A phenylalanine sits on a loop of our target, with a glutamate right beside it. The target is a RES domain-containing protein from Photorhabdus, and the binder facing that loop is a nanobody of 121 residues.

Here is the target: MVKKKDHELQGTLEFPERLSISNYCIWKAGKPIYRLHHEALSAVQFNPGYGSGRFNPIKATGTLYGAGDFGTAAMETLFHDVGSPSEGLPFDYEGLNQKVYSVIEPVTDLVLVELSARTLRRWGFTKSQVIDSTADKYPFTQRLAAKIHNQHFEAQGLQWSSKQDDGIAVMLFEDRVNKNSLSVIIESKSVSESESAMEDIETIIDDLAMVPINIGGGDPDD

And here is the starting nanobody: EVQLVESGGGLVQPGGSLRLSCAASGFTFSDAAMAWYRQAPGKGRELVAGILTDGLPSYADSVKGRFTISRDNAKNTLYLQMNSLRPEDTAVYYCAATQIPFETSKRTEHWGQGTLVTVSS

Here is the predicted structure of the unmutated complex.
């Protein structure tokens, strides 16, 4: 009875009373943040609480996800559900319909909490529990993000190494970032109509040895 | 020597108002993020309100719309205007400062001694 209860308490990992932070990661002013998003949303649209991701929703604040480069943004969105091994799996170009990318830059430095292996170990966690975990662990990772937000008022967001890439992912807290401090460099450019975006996506498809398909019916005669 | 000295606490009836002040010295006030924390009897210390170096405020859900944080960099003073006070606001209120030296990224924090706020009829 007791042993099974501990195993069955999913998402109830105990946090230390204080999630202490000794150092920040500084996202420098002018460093671009890449976002792939639905065409109905703007480049600087914070998510007020819709859906469920690794670190959202958080009751106290909206959230905005991005990456340090286009490839990482693509891996975190377009390739999010690709299985392992990836070789031979299909990539449906119809998934690019209604997808745009934006590039924004902070005009002031952003103070971020880096979810590094050292920081997570300081709190009693591993990267596999927080960064590399599957969606069934999101209730735990969302509570972690909420606790960081609550305990560290100076933290403007989170930064981590992408699960499927070596690139940097970032999430900003809406209540900690002045919207006038986010400059839009590229506003909602169509992915499928951008030669550079498509070249980057096709490079990722080749790197993963995936098979491109276009069955979803973008046919002009349909 | 860094000092943060809170004042303005006291006894107030439900629905009343108080204004807390925190006089700061010993560091460059304008370079610090500032906050008010509180600790009720038998509870952990919790964030009430914070204000960044650019003046952007944030609030705990329990105090939004009732409390207003502000800072006067010319006077090196942090304020908390508390309106519509409730018994659950009873706590010791602490002023905190966090310095963010970007060259080292090392966080340095300072705390005041606290000022008691009691909301009771």
């Amino acid at each position: 009875m007791v042993k099974k209860k501990d195993h069955e308490l999913q998402g109830t990992l105990e946090f230390p009373e204080r999630l202490s932070i000794s150092n920040y990661c500084i996202w420098k002013a002018g460093k671009p943040i890449y976002r792939l998003h639905h065409e109905a949303l703007s480049a600087v649209q914070f998510n007020p609480g819709y859906g469920s991701g690794r670190f959202n929703p958080i009751k106290a604040t909206g959230t905005l996800y991005g990456a340090g480069d286009f490839g990482t943004a693509a891996m975190e969105t377009l390739f999010h559900d690709v299985g392992s091994p990836s070789e031979g799996l299909p990539f449906d170009y119809e998934g690019l319909n209604q997808k745009v990318y934006s590039v924004i830059e902070p005009v002031t430095d952003l103070v971020l909490v880096e979810l590094s292996a050292r920081t997570l170990r300081r709190w009693g966690f591993t990267k596999s529990q927080v960064i590399d975990s599957t969606a069934d662990k999101y209730p735990f990772t969302q509570r972690l993000a909420a606790k960081i937000h609550n305990q560290h008022f100076e933290a403007q967001g989170l930064q981590w190494s992408s699960k499927q890439d070596d690139g940097i992912a970032v999430m900003l807290f809406e209540d900690r970032v002045n919207k006038n401090s986010l400059s839009v460099i590229i506003e909602s450019k169509s992915v499928s109509e951008s030669e550079s975006a498509m070249e980057d996506i096709e490079t990722i498809i080749d790197d993963l040895a995936m098979v491109p398909i276009n069955i979803g019916g973008g046919d002009p005669d349909d | 020597e860094v000092q943060l000295v809170e004042s303005g606490g006291g006894l107030v009836q439900p629905g009343g108002s108080l204004r807390l002040s925190c006089a700061a010295s010993g560091f460059t006030f304008s370079d610090a993020a500032m906050a008010w924390y509180r600790q009720a009897p038998g509870k952990g210390r919790e964030l009430v309100a914070g204000i960044l170096t650019d003046g952007l405020p944030s609030y705990a859900d329990s105090v939004k719309g009732r409390f207003t944080i502000s800072r006067d960099n010319a006077k090196n003073t942090l304020y908390l205007q508390m309106n519509s006070l409730r018994p659950e606001d009873t706590a010791v209120y602490y002023c905190a400062a966090t310095q963010i030296p970007f060259e080292t990224s090392k966080r340095t924090e300072h705390w005041g001694q606290g000022t008691l706020v009691t909301v009771s009829s």

Every statement about binding comes from a prediction for the interface, and the structures too are computed, not measured. Numbering runs sequentially along each chain, with no antibody scheme.

Our phenylalanine is Phe153, and the binder's Ala33, Ala35 and Leu47 gather around it. From CDR2, Leu52 lies against target Glu154 and Gln156, and Leu56 against target Arg176 and Val177. From CDR3, Ile100 and Arg107 reach target Tyr24. Each variant makes one swap in the best design so far, which we call the template.

Introduced into the binder, I100L leaves the predicted affinity about the same. Isoleucine at this CDR3 position rests on target Tyr24 and Val111, and so does leucine, an equally large hydrophobe. Binder Ser105 also gains packing and a hydrogen bond with Tyr24, to no evident benefit. We keep Ile100.

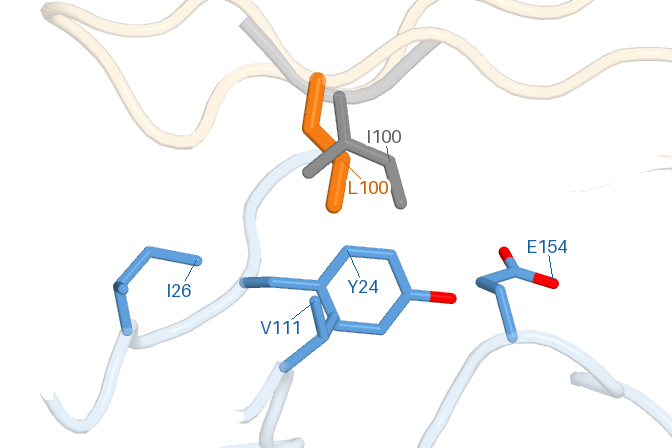
I100L beside target Tyr24 and Val111, with the old side chain in gray, the new one in orange and the target's residues in blue. In every panel, a dashed line is a polar contact in that particular model; the text goes by what most predictions agree on, which may be fewer bonds.

If S105K is introduced, the predicted verdict for binding is improvement. This CDR3 residue only skims target Ser22, Asn23 and Tyr24, before and after. The gains appear elsewhere: binder Glu109 forms a salt bridge with target Arg18, and binder Leu56 reaches target Asn178. The lysine may therefore act indirectly, through the way the loop sits. This variant becomes the template.

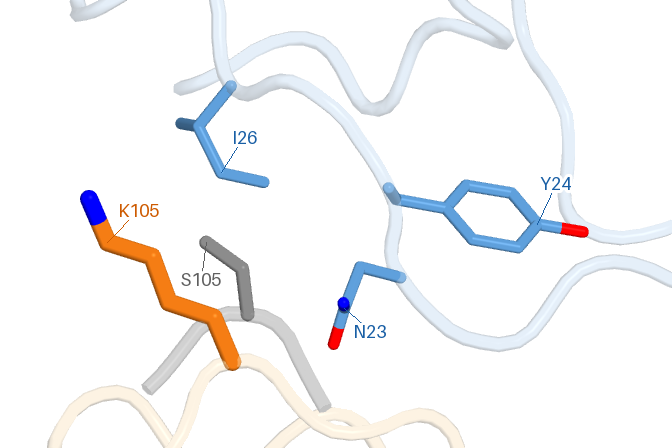
S105K with target Asn23, Tyr24 and Ile26.

The computed outcome of A35W is a greatly destabilized complex. Ala35, in CDR1, sets its methyl group against target Phe153; with tryptophan there, the binder cannot be placed with confidence. Most likely a large indole has no room so close to that ring. Ala35 stays.

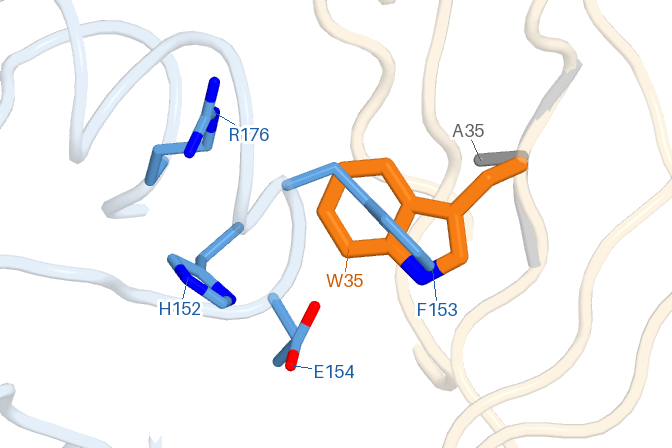
The A35W variant laid onto the earlier design's pose, with target His152, Phe153, Glu154 and Arg176.

Predicted affinity for the G50S variant goes down. Gly50, in CDR2, just grazes target Phe153, and the serine variant yields no reliable pose to inspect. Perhaps even a small side chain crowds the ring, or brings a hydroxyl into nonpolar surroundings. We keep the glycine.

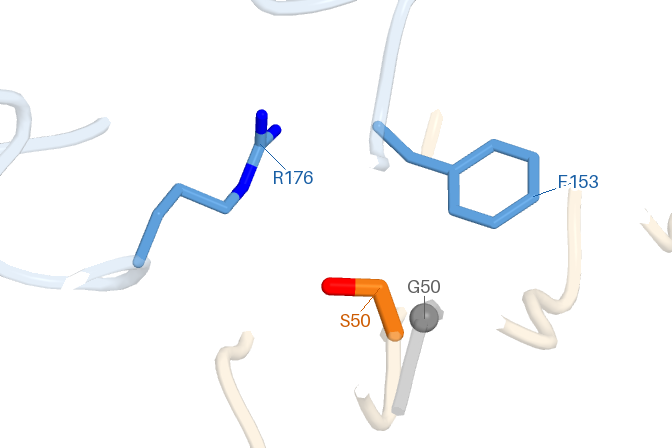
G50S with target Phe153 and Arg176.

Put A35P into the binder, and the modelled affinity is compromised. Proline still meets target Phe153, but the neighbours rearrange. Framework Tyr37 loses that ring and its hydrogen bond to the backbone of target Gln151, and Leu56 leaves target Asn178, while Leu52 and Phe102 pick up target Phe153 and Lys28, respectively. Proline lacks a backbone NH and may distort the strand. With tryptophan also disfavored, alanine seems to suit both the space and the backbone, and it stays.

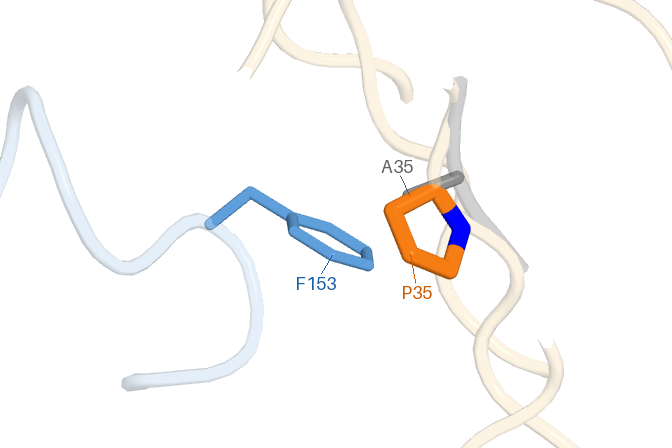
A35P at target Phe153, with the old binder laid onto the new pose.

With F102L, the expected verdict is essentially no change. Phe102, in CDR3, brushes target Lys28 and Asp109, and leucine brushes Ile26 instead. Neither is closely engaged, so the aromatic ring apparently contributes little. The template stands.

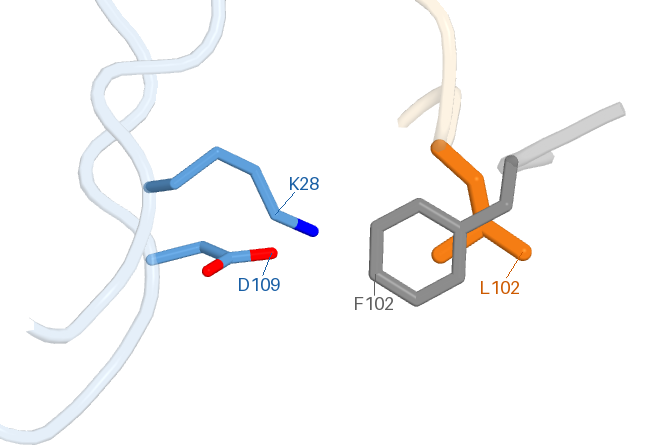
F102L with target Lys28 and Asp109.

R107V is predicted to destabilize the complex. Valine preserves this CDR3 position's backbone hydrogen bond to target Ser22 and its contact with Tyr24, and it removes a positive charge from beside target Arg18. But the salt bridge to target Glu154 disappears, and that glutamate now has the binder's negative Glu109 nearby. Binder Leu56 also loses target Asn178. The charge pairing probably outweighs the repulsion that comes with it, and we keep Arg107.

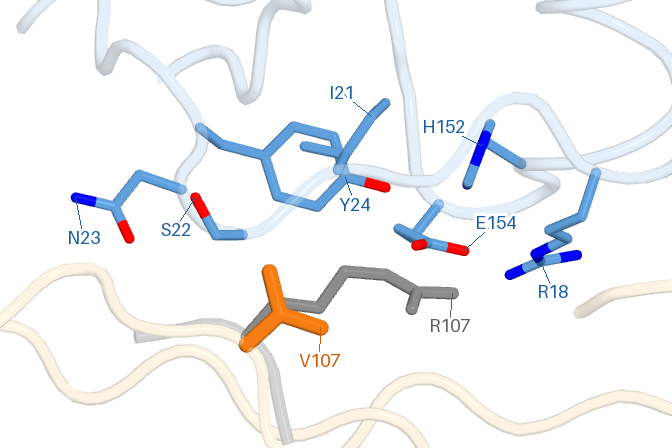
R107V among target Arg18, Ser22, Tyr24 and Glu154.

Predicted affinity for the D54E variant stays about the same. Asp54, in CDR2, makes only glancing contact with target Asn178, and the longer glutamate adds an equally faint one with Thr108. Elsewhere there are trades: binder Thr98 gains a hydrogen bond to target Glu154, for example, while Tyr37 lets go of target Gln151 and Phe153. That warns us against blaming Tyr37 alone for the proline result. Asp54 remains.

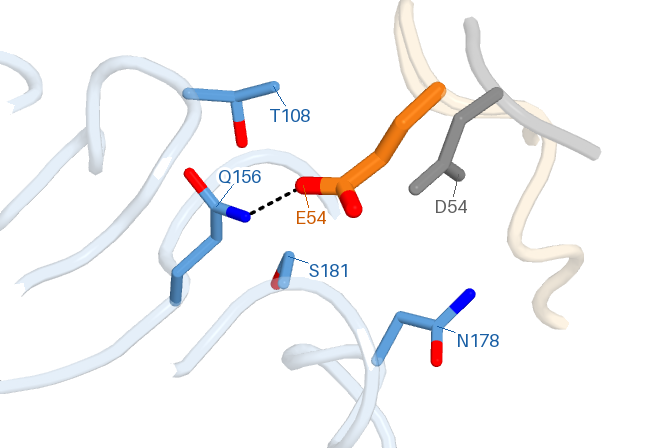
D54E with target Thr108, Gln156, Asn178 and Ser181.

Introduced into the binder, T98V improves the computed affinity. Thr98, in CDR3, lies against target Glu154; valine holds that contact and adds Phe153. The two side chains have nearly the same shape, with a methyl replacing a hydroxyl, so the gain plausibly comes from offering the ring a more nonpolar surface. Val98 joins Lys105 in the template.

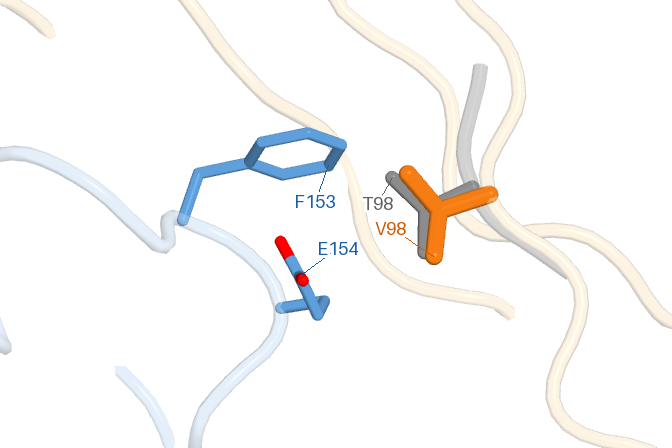
T98V with target Phe153 and Glu154.

If we introduce I51W, the predicted verdict is severe impairment. Ile51, in CDR2, hardly reaches target Phe153, and tryptophan has no consistent contact with the target. New hydrogen bonds appear, from the backbones of binder Leu47 and Lys106 to target Asn150 and Asn23, so the contacts do not explain the loss. The bulky ring may disturb the nanobody's own packing. We keep Ile51.

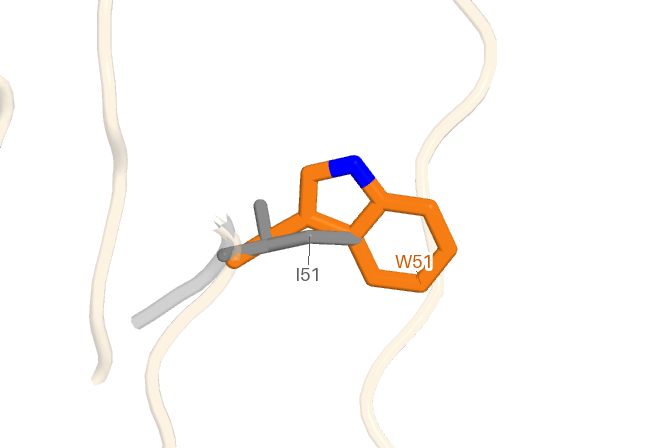
I51W, with no target residue close enough to be drawn.

The modelled outcome of A33V is a far less stable complex. Ala33, in CDR1, touches target Phe153; valine touches both Phe153 and Glu154, while binder Glu109 loses its salt bridge to target Arg18. Notice that more contact need not mean a better fit. The branched side chain may be wedging apart surfaces that alanine lets close. Ala33 stays.

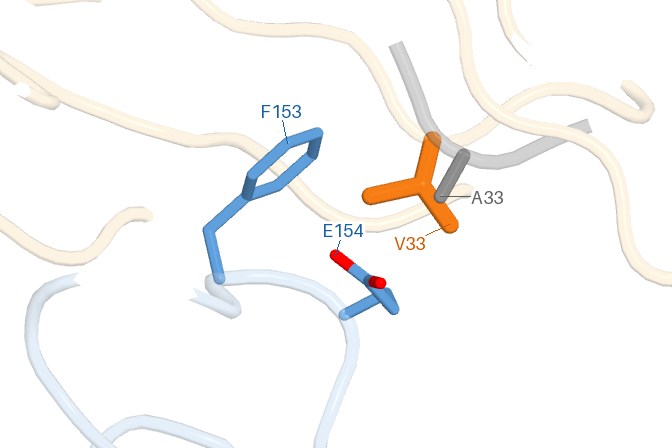
A33V with target Phe153 and Glu154.

Predicted affinity for R107V, now made in the template carrying Val98, goes down sharply. Here the arginine lies along target Ile21 and Tyr24, bonds through its backbone to Ser22 and pairs with Glu154. With valine, no trustworthy arrangement of the complex emerges. We cannot see what breaks, but losing the salt bridge would fit both results for this swap. Arg107 is retained.

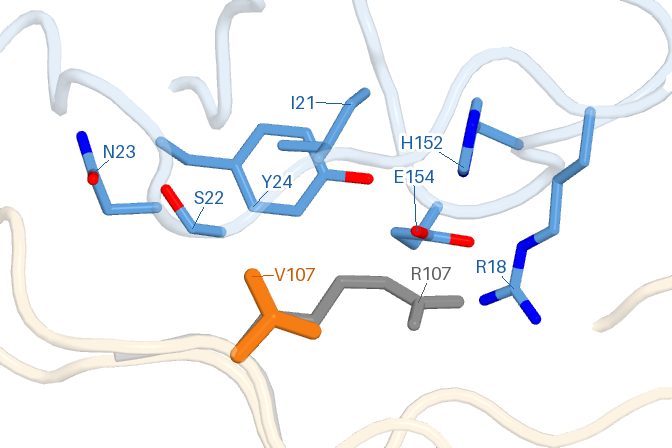
R107V with target Arg18, Ile21, Ser22, Tyr24 and Glu154.

Introduced into this same template, I100L roughly conserves the expected affinity. Once again either isomer covers target Tyr24 and Val111, which suggests that this patch is indifferent to where the side chain branches. We stay with isoleucine.

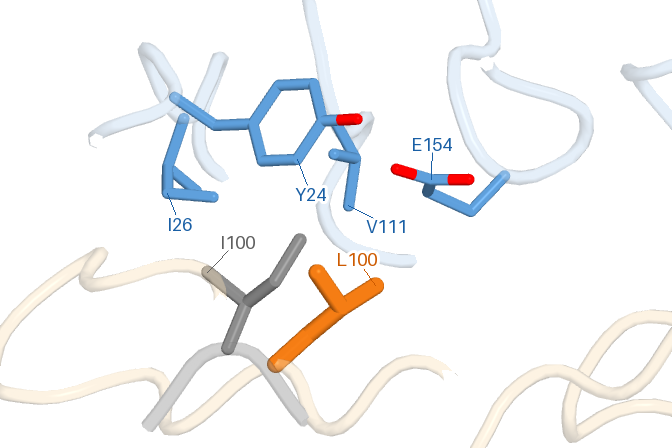
I100L with target Tyr24, Ile26, Val111 and Glu154.

With S58I, the computed verdict for binding is a large improvement. Ser58, in CDR2, scarcely meets target Asp175 and Arg176. Isoleucine settles against both Phe153 and Arg176, probably filling a gap between the ring and the arginine's hydrocarbon stem. The salt bridge from binder Glu109 to target Arg18 is lost, so it looks dispensable, and is unlikely by itself to explain the A33V result. Ile58 enters the template.

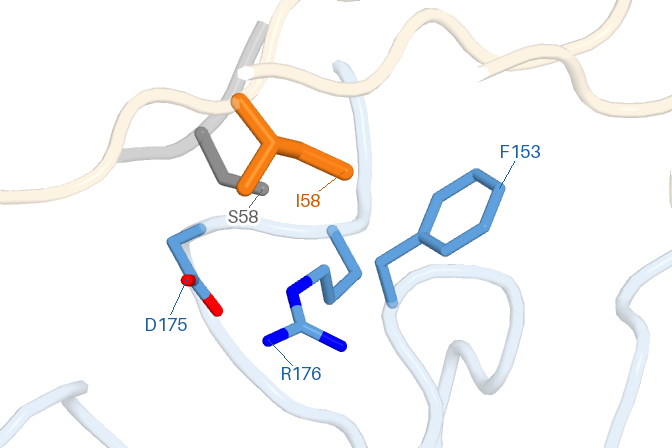
S58I with target Phe153, Asp175 and Arg176.

The modelled outcome of F102I is a complex about as stable as before. Phe102 only grazes target Lys28, and isoleucine sits just as loosely by target Lys28 and Asp109. Three different hydrophobes have now fared alike here, as we would expect of a position on the rim of the interface. Phe102 stays.

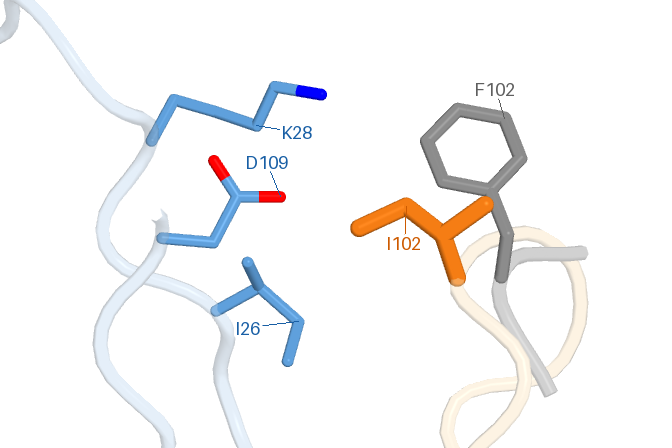
F102I with target Ile26, Lys28 and Asp109.

Predicted affinity for the I58N variant falls steeply. Asparagine gives up target Phe153 and Arg176 and leans on Asp175. New hydrogen bonds, from binder Tyr37 to the target backbone and from binder Arg107 to target Tyr24, do not compensate. Polar serine and asparagine both fare much worse than isoleucine, which points to hydrophobic packing as what counts here. We keep Ile58.

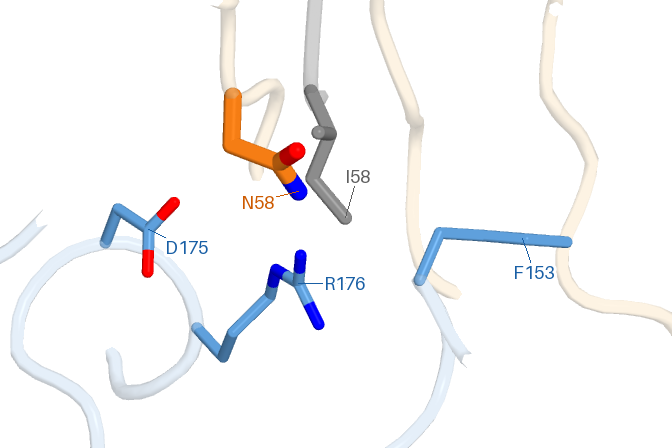
I58N with target Phe153, Asp175 and Arg176.

The best design overall is S58I/T98V/S105K. It is predicted to bind far better than the starting nanobody, and its interface is modelled with confidence.

Its sequence is: EVQLVESGGGLVQPGGSLRLSCAASGFTFSDAAMAWYRQAPGKGRELVAGILTDGLPIYADSVKGRFTISRDNAKNTLYLQMNSLRPEDTAVYYCAAVQIPFETKKRTEHWGQGTLVTVSS

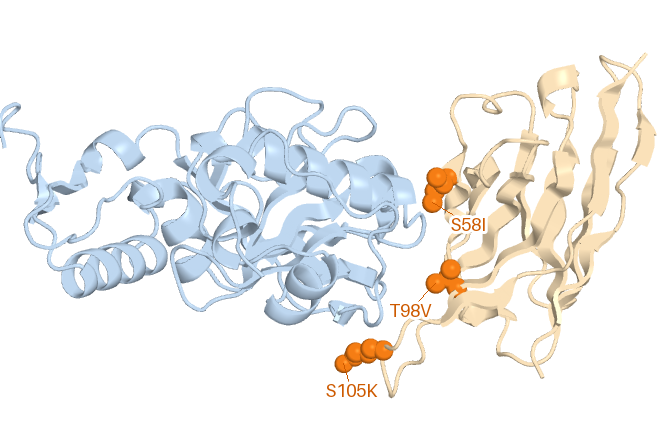
The whole final complex, with the target in pale blue, the binder in pale orange and the side chains of S58I/T98V/S105K as orange spheres.

So what does this target want from a binder? Above all, the predictions favor a snug, nonpolar pocket for target Phe153. That means small residues at binder Ala33, Ala35 and Gly50, and aliphatic ones at Ile58 and Val98, alongside Leu47 and Leu52. They favor arginine at binder position 107, where it pairs with target Glu154, and lysine over serine at 105, which in the final design rests on target Ile26 and makes a backbone hydrogen bond with target Tyr24. Either isoleucine or leucine at binder position 100 covers target Tyr24 and Val111, and positions 54 and 102 tolerate the conservative swaps we have seen.

The predictions argue against larger side chains at binder positions 33, 35 and 50, proline at 35, tryptophan at 51, polar side chains at 58 and 98, and giving up the charge at 107. The designs they favor leave room for the target's phenylalanine, surround it with hydrocarbon, and offer the glutamate beside it a positive partner.